Shaping an antibody against an Acetobacteraceae oxidoreductase

Our target is an oxidoreductase from Acetobacteraceae, and the sequence we use may be just one domain of it.

Here is the target: MSIRGKVALVTGASSGIGAATARKLATEGAIVGLAARRKDRLDTLAAEITGAGGKAVALSTDVTDLTSCKAAADALIAQFGRIDVLVNNAGLMPLSNIDSLKVDEWQRMVDVNVSGVLNATAAVLPRMIAQHSGQIWRDRRTPD

The binder is an antibody Fv, with a heavy chain, HC, and a light chain, LC. Residues are numbered sequentially along each chain.

Here is the starting design: VH: DVQLKQSGPGLVQPSQSLSITCTVSGFSLTKYAIHWVRQSPGKGLEWLGVIYNNGKPDYNAAFISRLTISKDNSKSQVFFKMNSLQANDTGIYYCGRLNSQLSIEYWGQGTSVTVSS VL: DIQMTQTTSSLSASLGDRVTISCRASQDVLIFLNWYQQKPDGTVKLLIYYISKLQSGVPSRFSGSGSGTDYSLTISNLEQEDIATYFCQQSLDNPFTFGGGTKLEIK

Computed backbone of the complex, before any changes:
């Protein structure tokens, strides 16, 4: 299925797997909404993508905040009229590191991994239902 | 401050080549694409091509056989060369920096090119 | 290639007038519709991006609108400095394409 001209929202887009996914989608012709907390990193990635001929928009987003996720989805819908793909990437956690974390760091990791997926999904799903189309992906790359 | 300054000859003989250098300041060519647009009396504004931040060009199909765009990142220079000029290539040639909103936010001053008969 | 059409090639108006310049695209260009101003001396500047977003430093008397394939640039309260040629342009696909331009003159 061609992704050219499709609108994708990528969470956790500012580094790592999320940034790589965003670049690949843009190279294949998607319009990519880059969602992460660090606006400066998103702006750098957006400039890289558009400087290479792709299309990207920086969307400062805290995935643990449903209102923030809705604002990001609403911005894409206002600008592009649709959302075709959600890539849930925020909060991927290397399982090999979990035993070394303090309890409050565990809570943050759970919040980001669980709430982030639910919030981002809740933000885009009503529009995908209204469109009768849409795909929700997870980045499935396992940690070393 | 972002600037694009153009140099190159304004008068060209038929069938010869046009060379324009766009020298940029205030930003890095490793981050931004540089686009080329001309204005001619018969055709208005025409997009000619682009050189992307990674050094790959893309060209308008009407010009691909005679146009080469290249750059030197360390000198902050973009090079535009078009071969086999004819009278209908007379016009004003611009370089411009594309921003992340896919608009040409900064334009060079233009190079007026006359192809003498 | 996406064709951009400005059917009005020139337009005369009086100082203080409200002027609307039309542009039509051969297909939906999403939000990737820009407006440029070219002054008589050849300098070109971006006025409007994303159909309706005003570029920094552009006077608020300029506005853009449109949907589907029909777009407009409006200048309210026309001033002498607005003597220029106005171009719409799509950046959805390479090659980028421009309308033929609308030359604005003051009566």
């Amino acid at each position: 299925m061609s992704i050219r001209g499709k609108v994708a929202l990528v969470t956790g887009a500012s580094s790592g797997i999320g940034a790589a996914t965003a670049r690949k989608l843009a190279t294949e012709g998607a319009i990519v909404g880059l969602a992460a907390r660090r606006k400066d990193r998103l702006d750098t990635l957006a400039a890289e993508i558009t400087g290479a001929g792709g299309k990207a928009v920086a969307l400062s987003t805290d995935v643990t905040d449903l209102t923030s996720c809705k604002a990001a989805a609403d911005a894409l819908i206002a600008q592009f009229g649709r959302i075709d793909v959600l890539v849930n990437n925020a909060g991927l956690m290397p399982l090999s590191n979990i035993d070394s974390l303090k309890v409050d760091e565990w809570q943050r990791m759970v919040d980001v991994n669980v709430s982030g997926v639910l919030n981002a999904t809740a933000a885009v799903l009503p529009r995908m239902i209204a469109q009768h189309s849409g795909q929700i992906w997870r980045d499935r790359r396992t940690p070393d | 401050d972002v600037q694009l300054k153009q140099s190159g000859p304004g008068l060209v003989q038929p069938s010869q080549s046009l060379s324009i250098t766009c020298t940029v300041s205030g930003f890095s060519l490793t981050k931004y694409a540089i686009h080329w647009v001309r204005q001619s009396p018969g055709k208005g504004l025409e997009w000619l091509g682009v050189i992307y931040n990674n050094g790959k060009p893309d060209y308008n199909a009407a010009f691909i056989s005679r146009l080469t765009i290249s750059k030197d990142n360390s000198k902050s220079q973009v090079f535009f060369k078009m071969n086999s000029l004819q009278a209908n290539d007379t016009g004003i040639y611009y370089c411009g920096r594309l921003n992340s909103q896919l608009s040409i936010e900064y334009w060079g001053q233009g190079t007026s090119v006359t192809v003498s008969s | 290639d996406i064709q951009m059409t400005q059917t009005t090639s020139s337009l005369s108006a009086s100082l203080g007038d409200r002027v609307t310049i039309s542009c039509r695209a051969s297909q939906d260009v999403l939000i990737f519709l820009n407006w440029y101003q070219q002054k008589p001396d050849g300098t070109v500047k971006l006025l409007i991006y994303y159909i309706s977003k005003l570029q920094s430093g552009v006077p608020s008397r300029f506005s853009g609108s449109g949907s589907g394939t029909d777009y407009s640039l409006t200048i309210s309260n026309l001033e002498q400095e607005d003597i220029a040629t106005y171009f719409c342009q799509q950046s959805l696909d390479n090659p980028f394409t421009f309308g033929g331009g609308t030359k604005l003159e003051i009566k």

The site runs along a target helix from D43 to A52, turns through G53 and G54, and continues into a strand from K55 to A58. Nearby lie the target's I31, on another strand, and Q79 and F80, on another helix. Every structure and every effect on binding here comes from computation, not experiment.

At the start, HC covers the end of the first helix, while LC reaches the strands and the second helix. Each variant is made from the running best and compared with it.

We begin with HC L102I and LC I31Y. This variant's affinity is estimated to be far lower than that of the starting design. HC I102, in CDR-H3, touches target T50 and K55 as leucine did. In CDR-L1, the tyrosine keeps target F80 and hydrogen-bonds to its backbone, but gives up Q79. Either the bulkier ring or the shifted branch of isoleucine may fit poorly; we can't tell which.

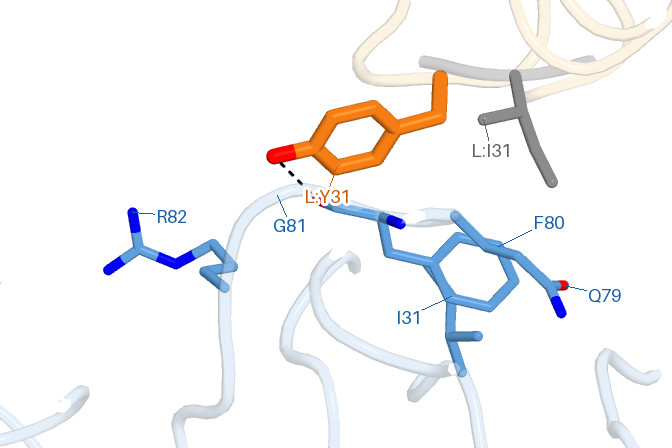
LC I31Y beside target I31, Q79, F80, G81 and R82, with the old side chain gray, the new one orange and the target's residues blue. In every panel, a dashed line is a polar contact in that particular model; the description keeps to bonds found in a majority of the models.

Next come HC N99D, HC L102P and LC L92N. These substitutions sharply reduce predicted affinity, and the antibody can no longer be placed reliably. HC N99 had no stable contact, but HC L102 lay against target T50 and K55, and the backbone of LC L92, in CDR-L3, bonded to K55. Proline could distort CDR-H3, though any of the three might be responsible.

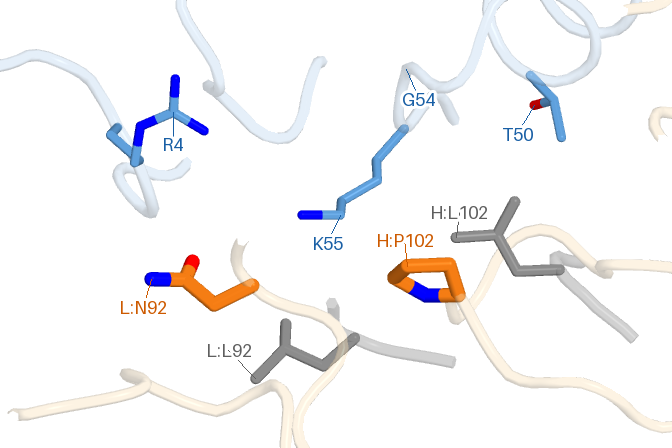
HC L102P and LC L92N, with target R4, T50, G54 and K55.

Now take HC K31H, Y52Q and N53Y. Together they are likely very detrimental to binding, and again the model finds no convincing arrangement. HC K31 only grazed the helix. In CDR-H2, however, Y52 covered target G51, A52 and G53, and N53 bonded to the backbones of E48 and G51. Glycine and alanine leave the main chain exposed, so this spot may demand a close fit.

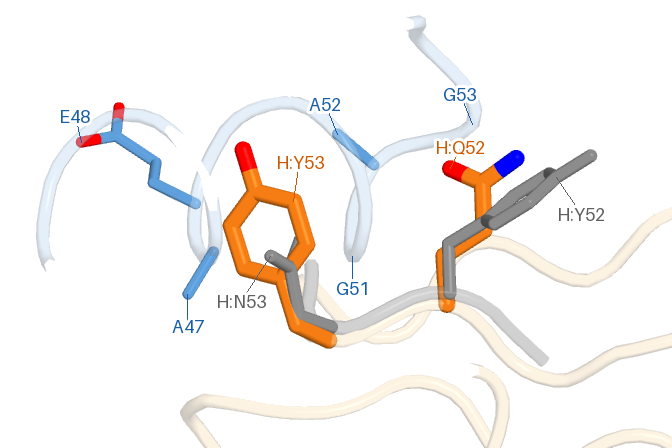
HC N53Y and Y52Q, laid onto the earlier design's pose, with target A47, E48, G51, A52 and G53.

The next variant combines HC N53H with LC I31R and F32V. Its affinity is estimated to be far below that of the running best, with its position on the target uncertain. Besides altering the asparagine at the helix end, it puts a charge where LC I31 met target Q79 and F80, and removes the ring that lay on target I31, K55 and F80. Both halves of the interface may be disturbed.

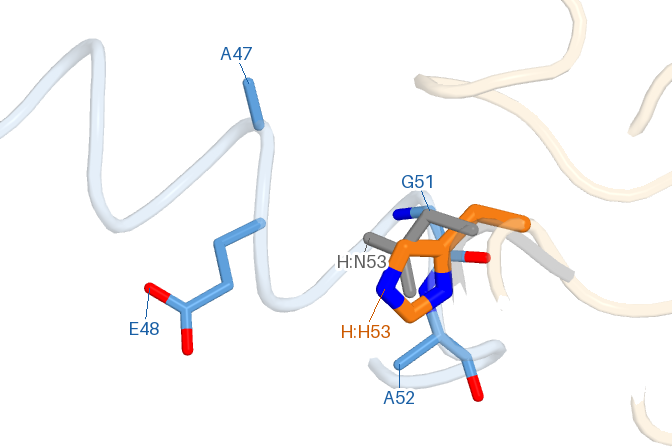
HC N53H, with target A47, E48, G51 and A52.

Then we have a single change, LC S91G. This substitution reduces predicted affinity. The serine, in CDR-L3, only brushed target K55, and glycine makes no lasting contact. That seems little to lose, so perhaps glycine loosens the loop holding the neighboring LC L92.

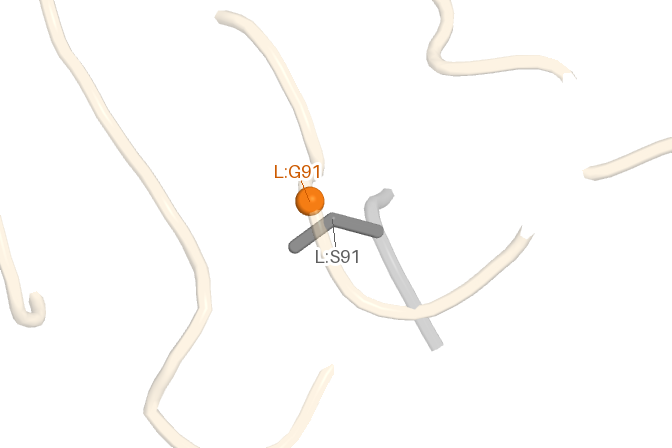
LC S91G, with no target residue close enough to be drawn.

Now we pair HC S100Q with LC F32W. The pair is likely beneficial for binding, and becomes the running best. In CDR-H3, serine touched target T50, whereas the longer glutamine reaches along the helix to A46 and A47. Tryptophan keeps the phenylalanine's partners, target I31, K55 and F80, and offers them a broader ring. Either change could be adding buried surface.

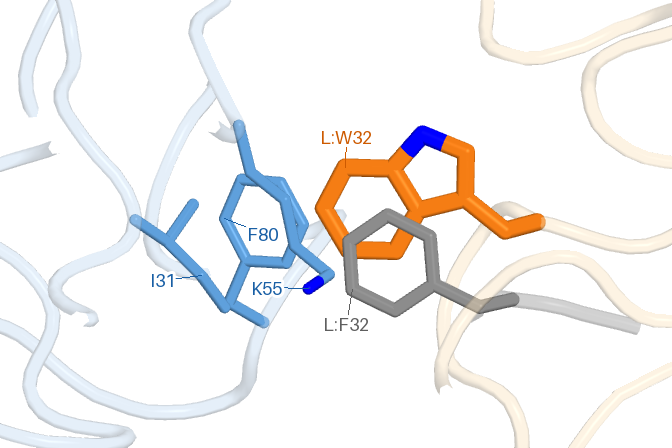
LC F32W, with target I31, K55 and F80.

On that design we try HC K31I. The variant's affinity is estimated to be higher than that of the running best, so we keep it. Where lysine skimmed target A47 and G51, this CDR-H1 isoleucine settles against A47 and E48, and HC Y32 now meets A47 too. A branched hydrocarbon plausibly suits the alanine methyl and the nonpolar stem of glutamate better than a flexible, charged chain does.

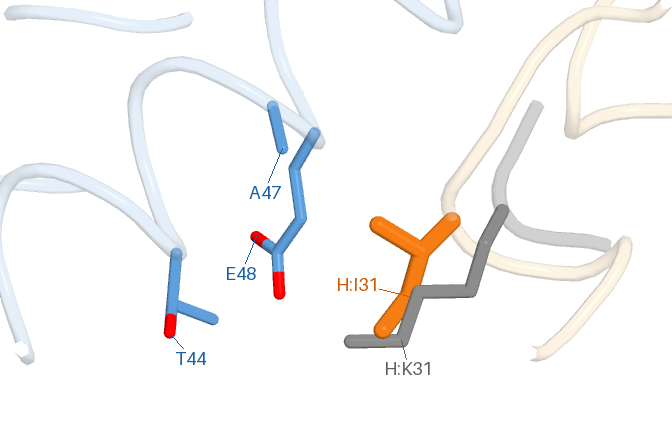
HC K31I, with target T44, A47 and E48.

Next are HC Y32P, A33S and Q101H. These substitutions enhance predicted affinity, and all three are carried forward. Proline gives up the tyrosine's contact with target A47 and just grazes G51, while HC Q100 picks up contact with A47. Serine sits on G51 as alanine did, and position 101 has no regular contact before or after. Proline might stiffen CDR-H1 helpfully, but the contacts don't explain the gain.

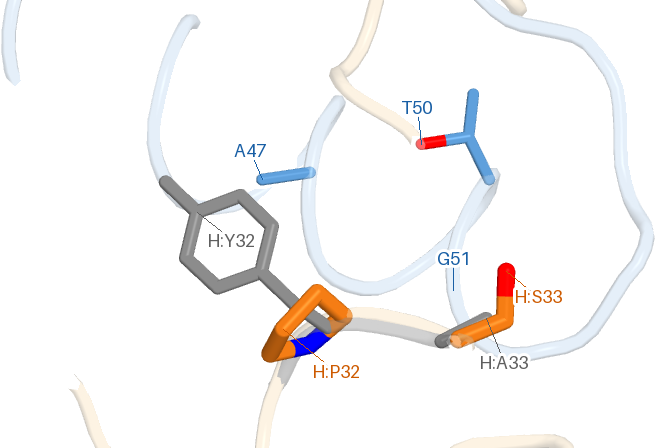
HC A33S and Y32P, with target A47, T50 and G51.

We move to HC Y52L, HC L98V and LC Y50A. The combination is likely neutral for binding, and the running best stays. HC L52 keeps target A52 but loses G53. The other changes remove faint contacts, from HC 98 to target T50 and from LC 50 to A56 and V57. Apparently, in this setting, a ring at HC 52 is dispensable.

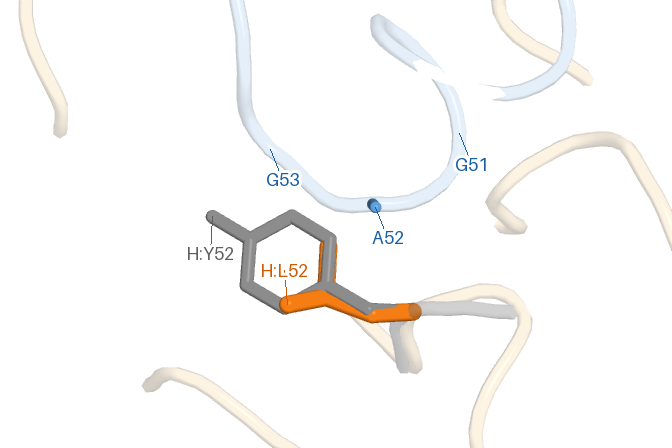
HC Y52L, with target G51, A52 and G53.

Now HC S33A restores the original alanine, alongside LC L92F. This variant's affinity is estimated to be close to that of the running best, so it isn't adopted. Alanine still rests on target G51, which HC Y52 also touches. Phenylalanine preserves the backbone bond to target K55 and adds packing against it, with no net benefit from the pair. Either small residue seems to serve at HC 33.

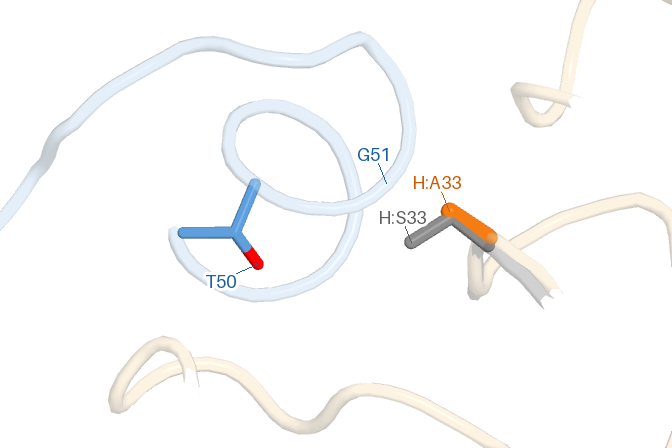
HC S33A, with target T50 and G51.

The next variant carries HC I31F, LC L30W and LC L92F. These substitutions reduce predicted affinity. HC F31 lies on target E48 instead of A47, and HC Q100 loses a contact that it makes with D43 in the running best, although HC N53 gains a bond to the G51 backbone. LC W30 touches target F80 as leucine did, and LC F92 again leans on K55. Since L92F appeared in a neutral variant, the other two rings are the likelier cause.

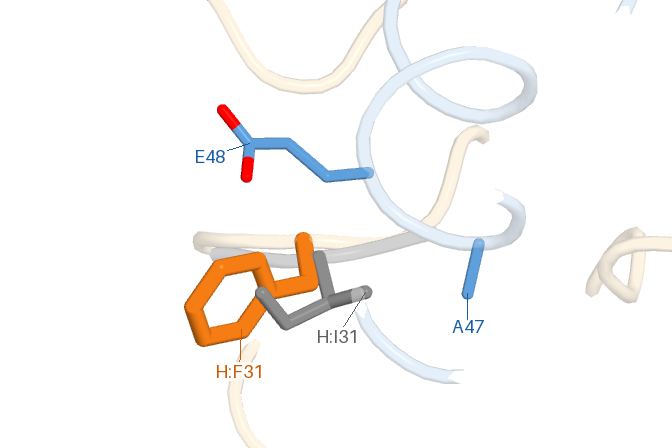
HC I31F, with target A47 and E48.

Then comes LC Y50G alone. It is likely neutral for binding, and we leave the running best as it is. This CDR-L2 tyrosine only glanced off target A56 and V57, and glycine loses even that. As with the earlier alanine, the result suggests the ring contributes little.

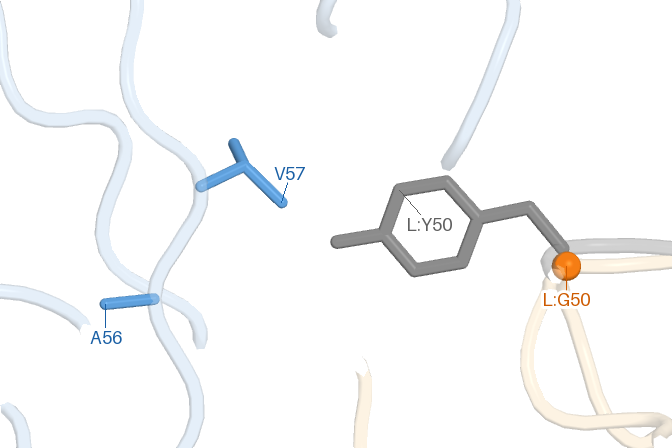
LC Y50G, with target A56 and V57.

Now consider HC N53H with LC L92W. The variant's affinity is estimated to be lower than that of the running best. Histidine bonds to the target G51 backbone and still covers G51 and A52, but the bond to E48 disappears, as does HC Q100's contact with D43. Tryptophan keeps the backbone bond to K55 and adds packing on target I31 and K55. The missing E48 bond is a plausible cost, though the tryptophan could also be too large.

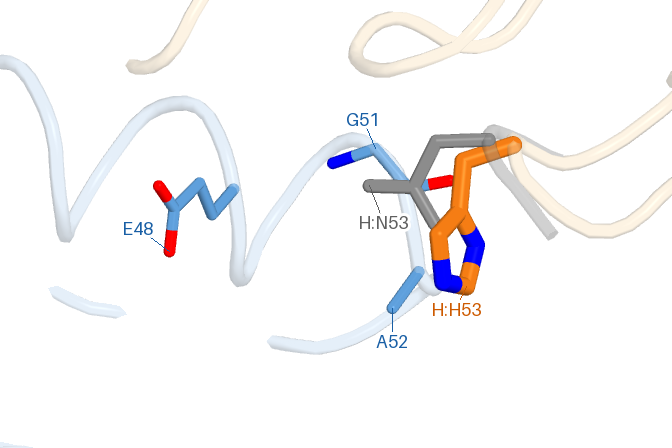
HC N53H, with target E48, G51 and A52.

Next we try HC I31V, P32T and L102R. These substitutions are neutral with respect to predicted affinity, and are not kept. Valine only skims the helix, threonine grazes target G51 as proline did, and HC Q100 loses D43. Arginine keeps target T50 and K55 and bonds to the backbones of G53 and G54, but brings its positive charge near K55. Meanwhile, HC L98 and Q100 engage T50, and LC D93 forms a salt bridge with K55. Gains and losses may simply cancel.

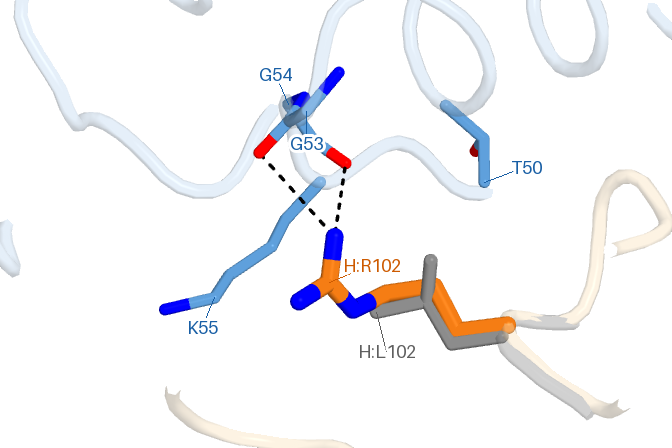
HC L102R, with target T50, G53, G54 and K55.

Then take HC N53Q, HC N99L and LC I31R. The set is likely very detrimental to binding, and yields no trustworthy complex. HC N99 had only marginal contact with target T50. Glutamine keeps the amide of HC N53 but may overshoot the helix end, and arginine again replaces the nonpolar LC I31 beside target Q79 and F80. We can't separate their effects.

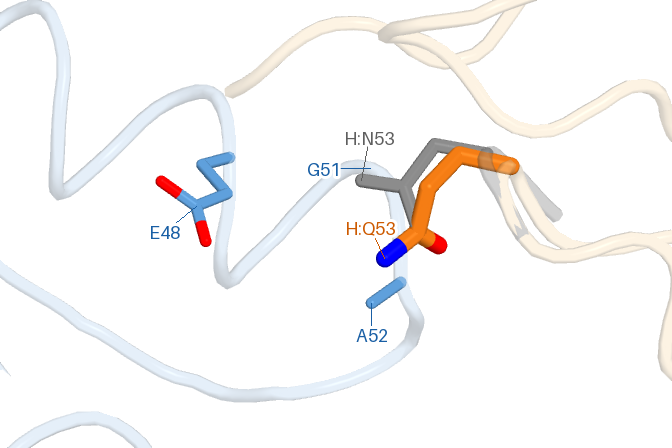
HC N53Q, with target E48, G51 and A52.

The best design overall, then, carries HC K31I, Y32P, A33S, S100Q and Q101H, with LC F32W. It is predicted to bind far better than the starting design, and its interface is modelled with confidence.

Here is that design: VH: DVQLKQSGPGLVQPSQSLSITCTVSGFSLTIPSIHWVRQSPGKGLEWLGVIYNNGKPDYNAAFISRLTISKDNSKSQVFFKMNSLQANDTGIYYCGRLNQHLSIEYWGQGTSVTVSS VL: DIQMTQTTSSLSASLGDRVTISCRASQDVLIWLNWYQQKPDGTVKLLIYYISKLQSGVPSRFSGSGSGTDYSLTISNLEQEDIATYFCQQSLDNPFTFGGGTKLEIK

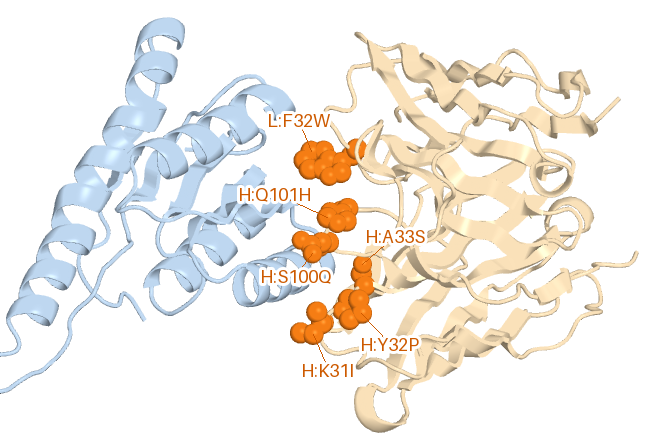
The whole final complex, with the target pale blue, the binder pale orange and the side chains that differ from the start as orange spheres.

So what does this target want? Along the helix, the predictions favor isoleucine at HC 31 against target A47, and a long side chain such as glutamine at HC 100, reaching D43, A46 and A47. At the helix end, they favor a small residue at HC 33, tyrosine or leucine at HC 52, and asparagine at HC 53, bonding to the backbones of E48 and G51. Leucine at HC 102 spans target T50 and K55, and arginine appears tolerable there.

On LC, they favor leucine at 30 and isoleucine at 31 against target F80, tryptophan at 32 across target I31, K55 and F80, and a backbone bond from 92 to K55. LC 50 seems free to shrink.

The predictions argue against glycine at LC 91, and against replacing HC N53 or LC I31: every variant that did so fared worse, though always alongside other changes. They also give little reason to add bulk at LC 92, where extra contacts never came with a better design.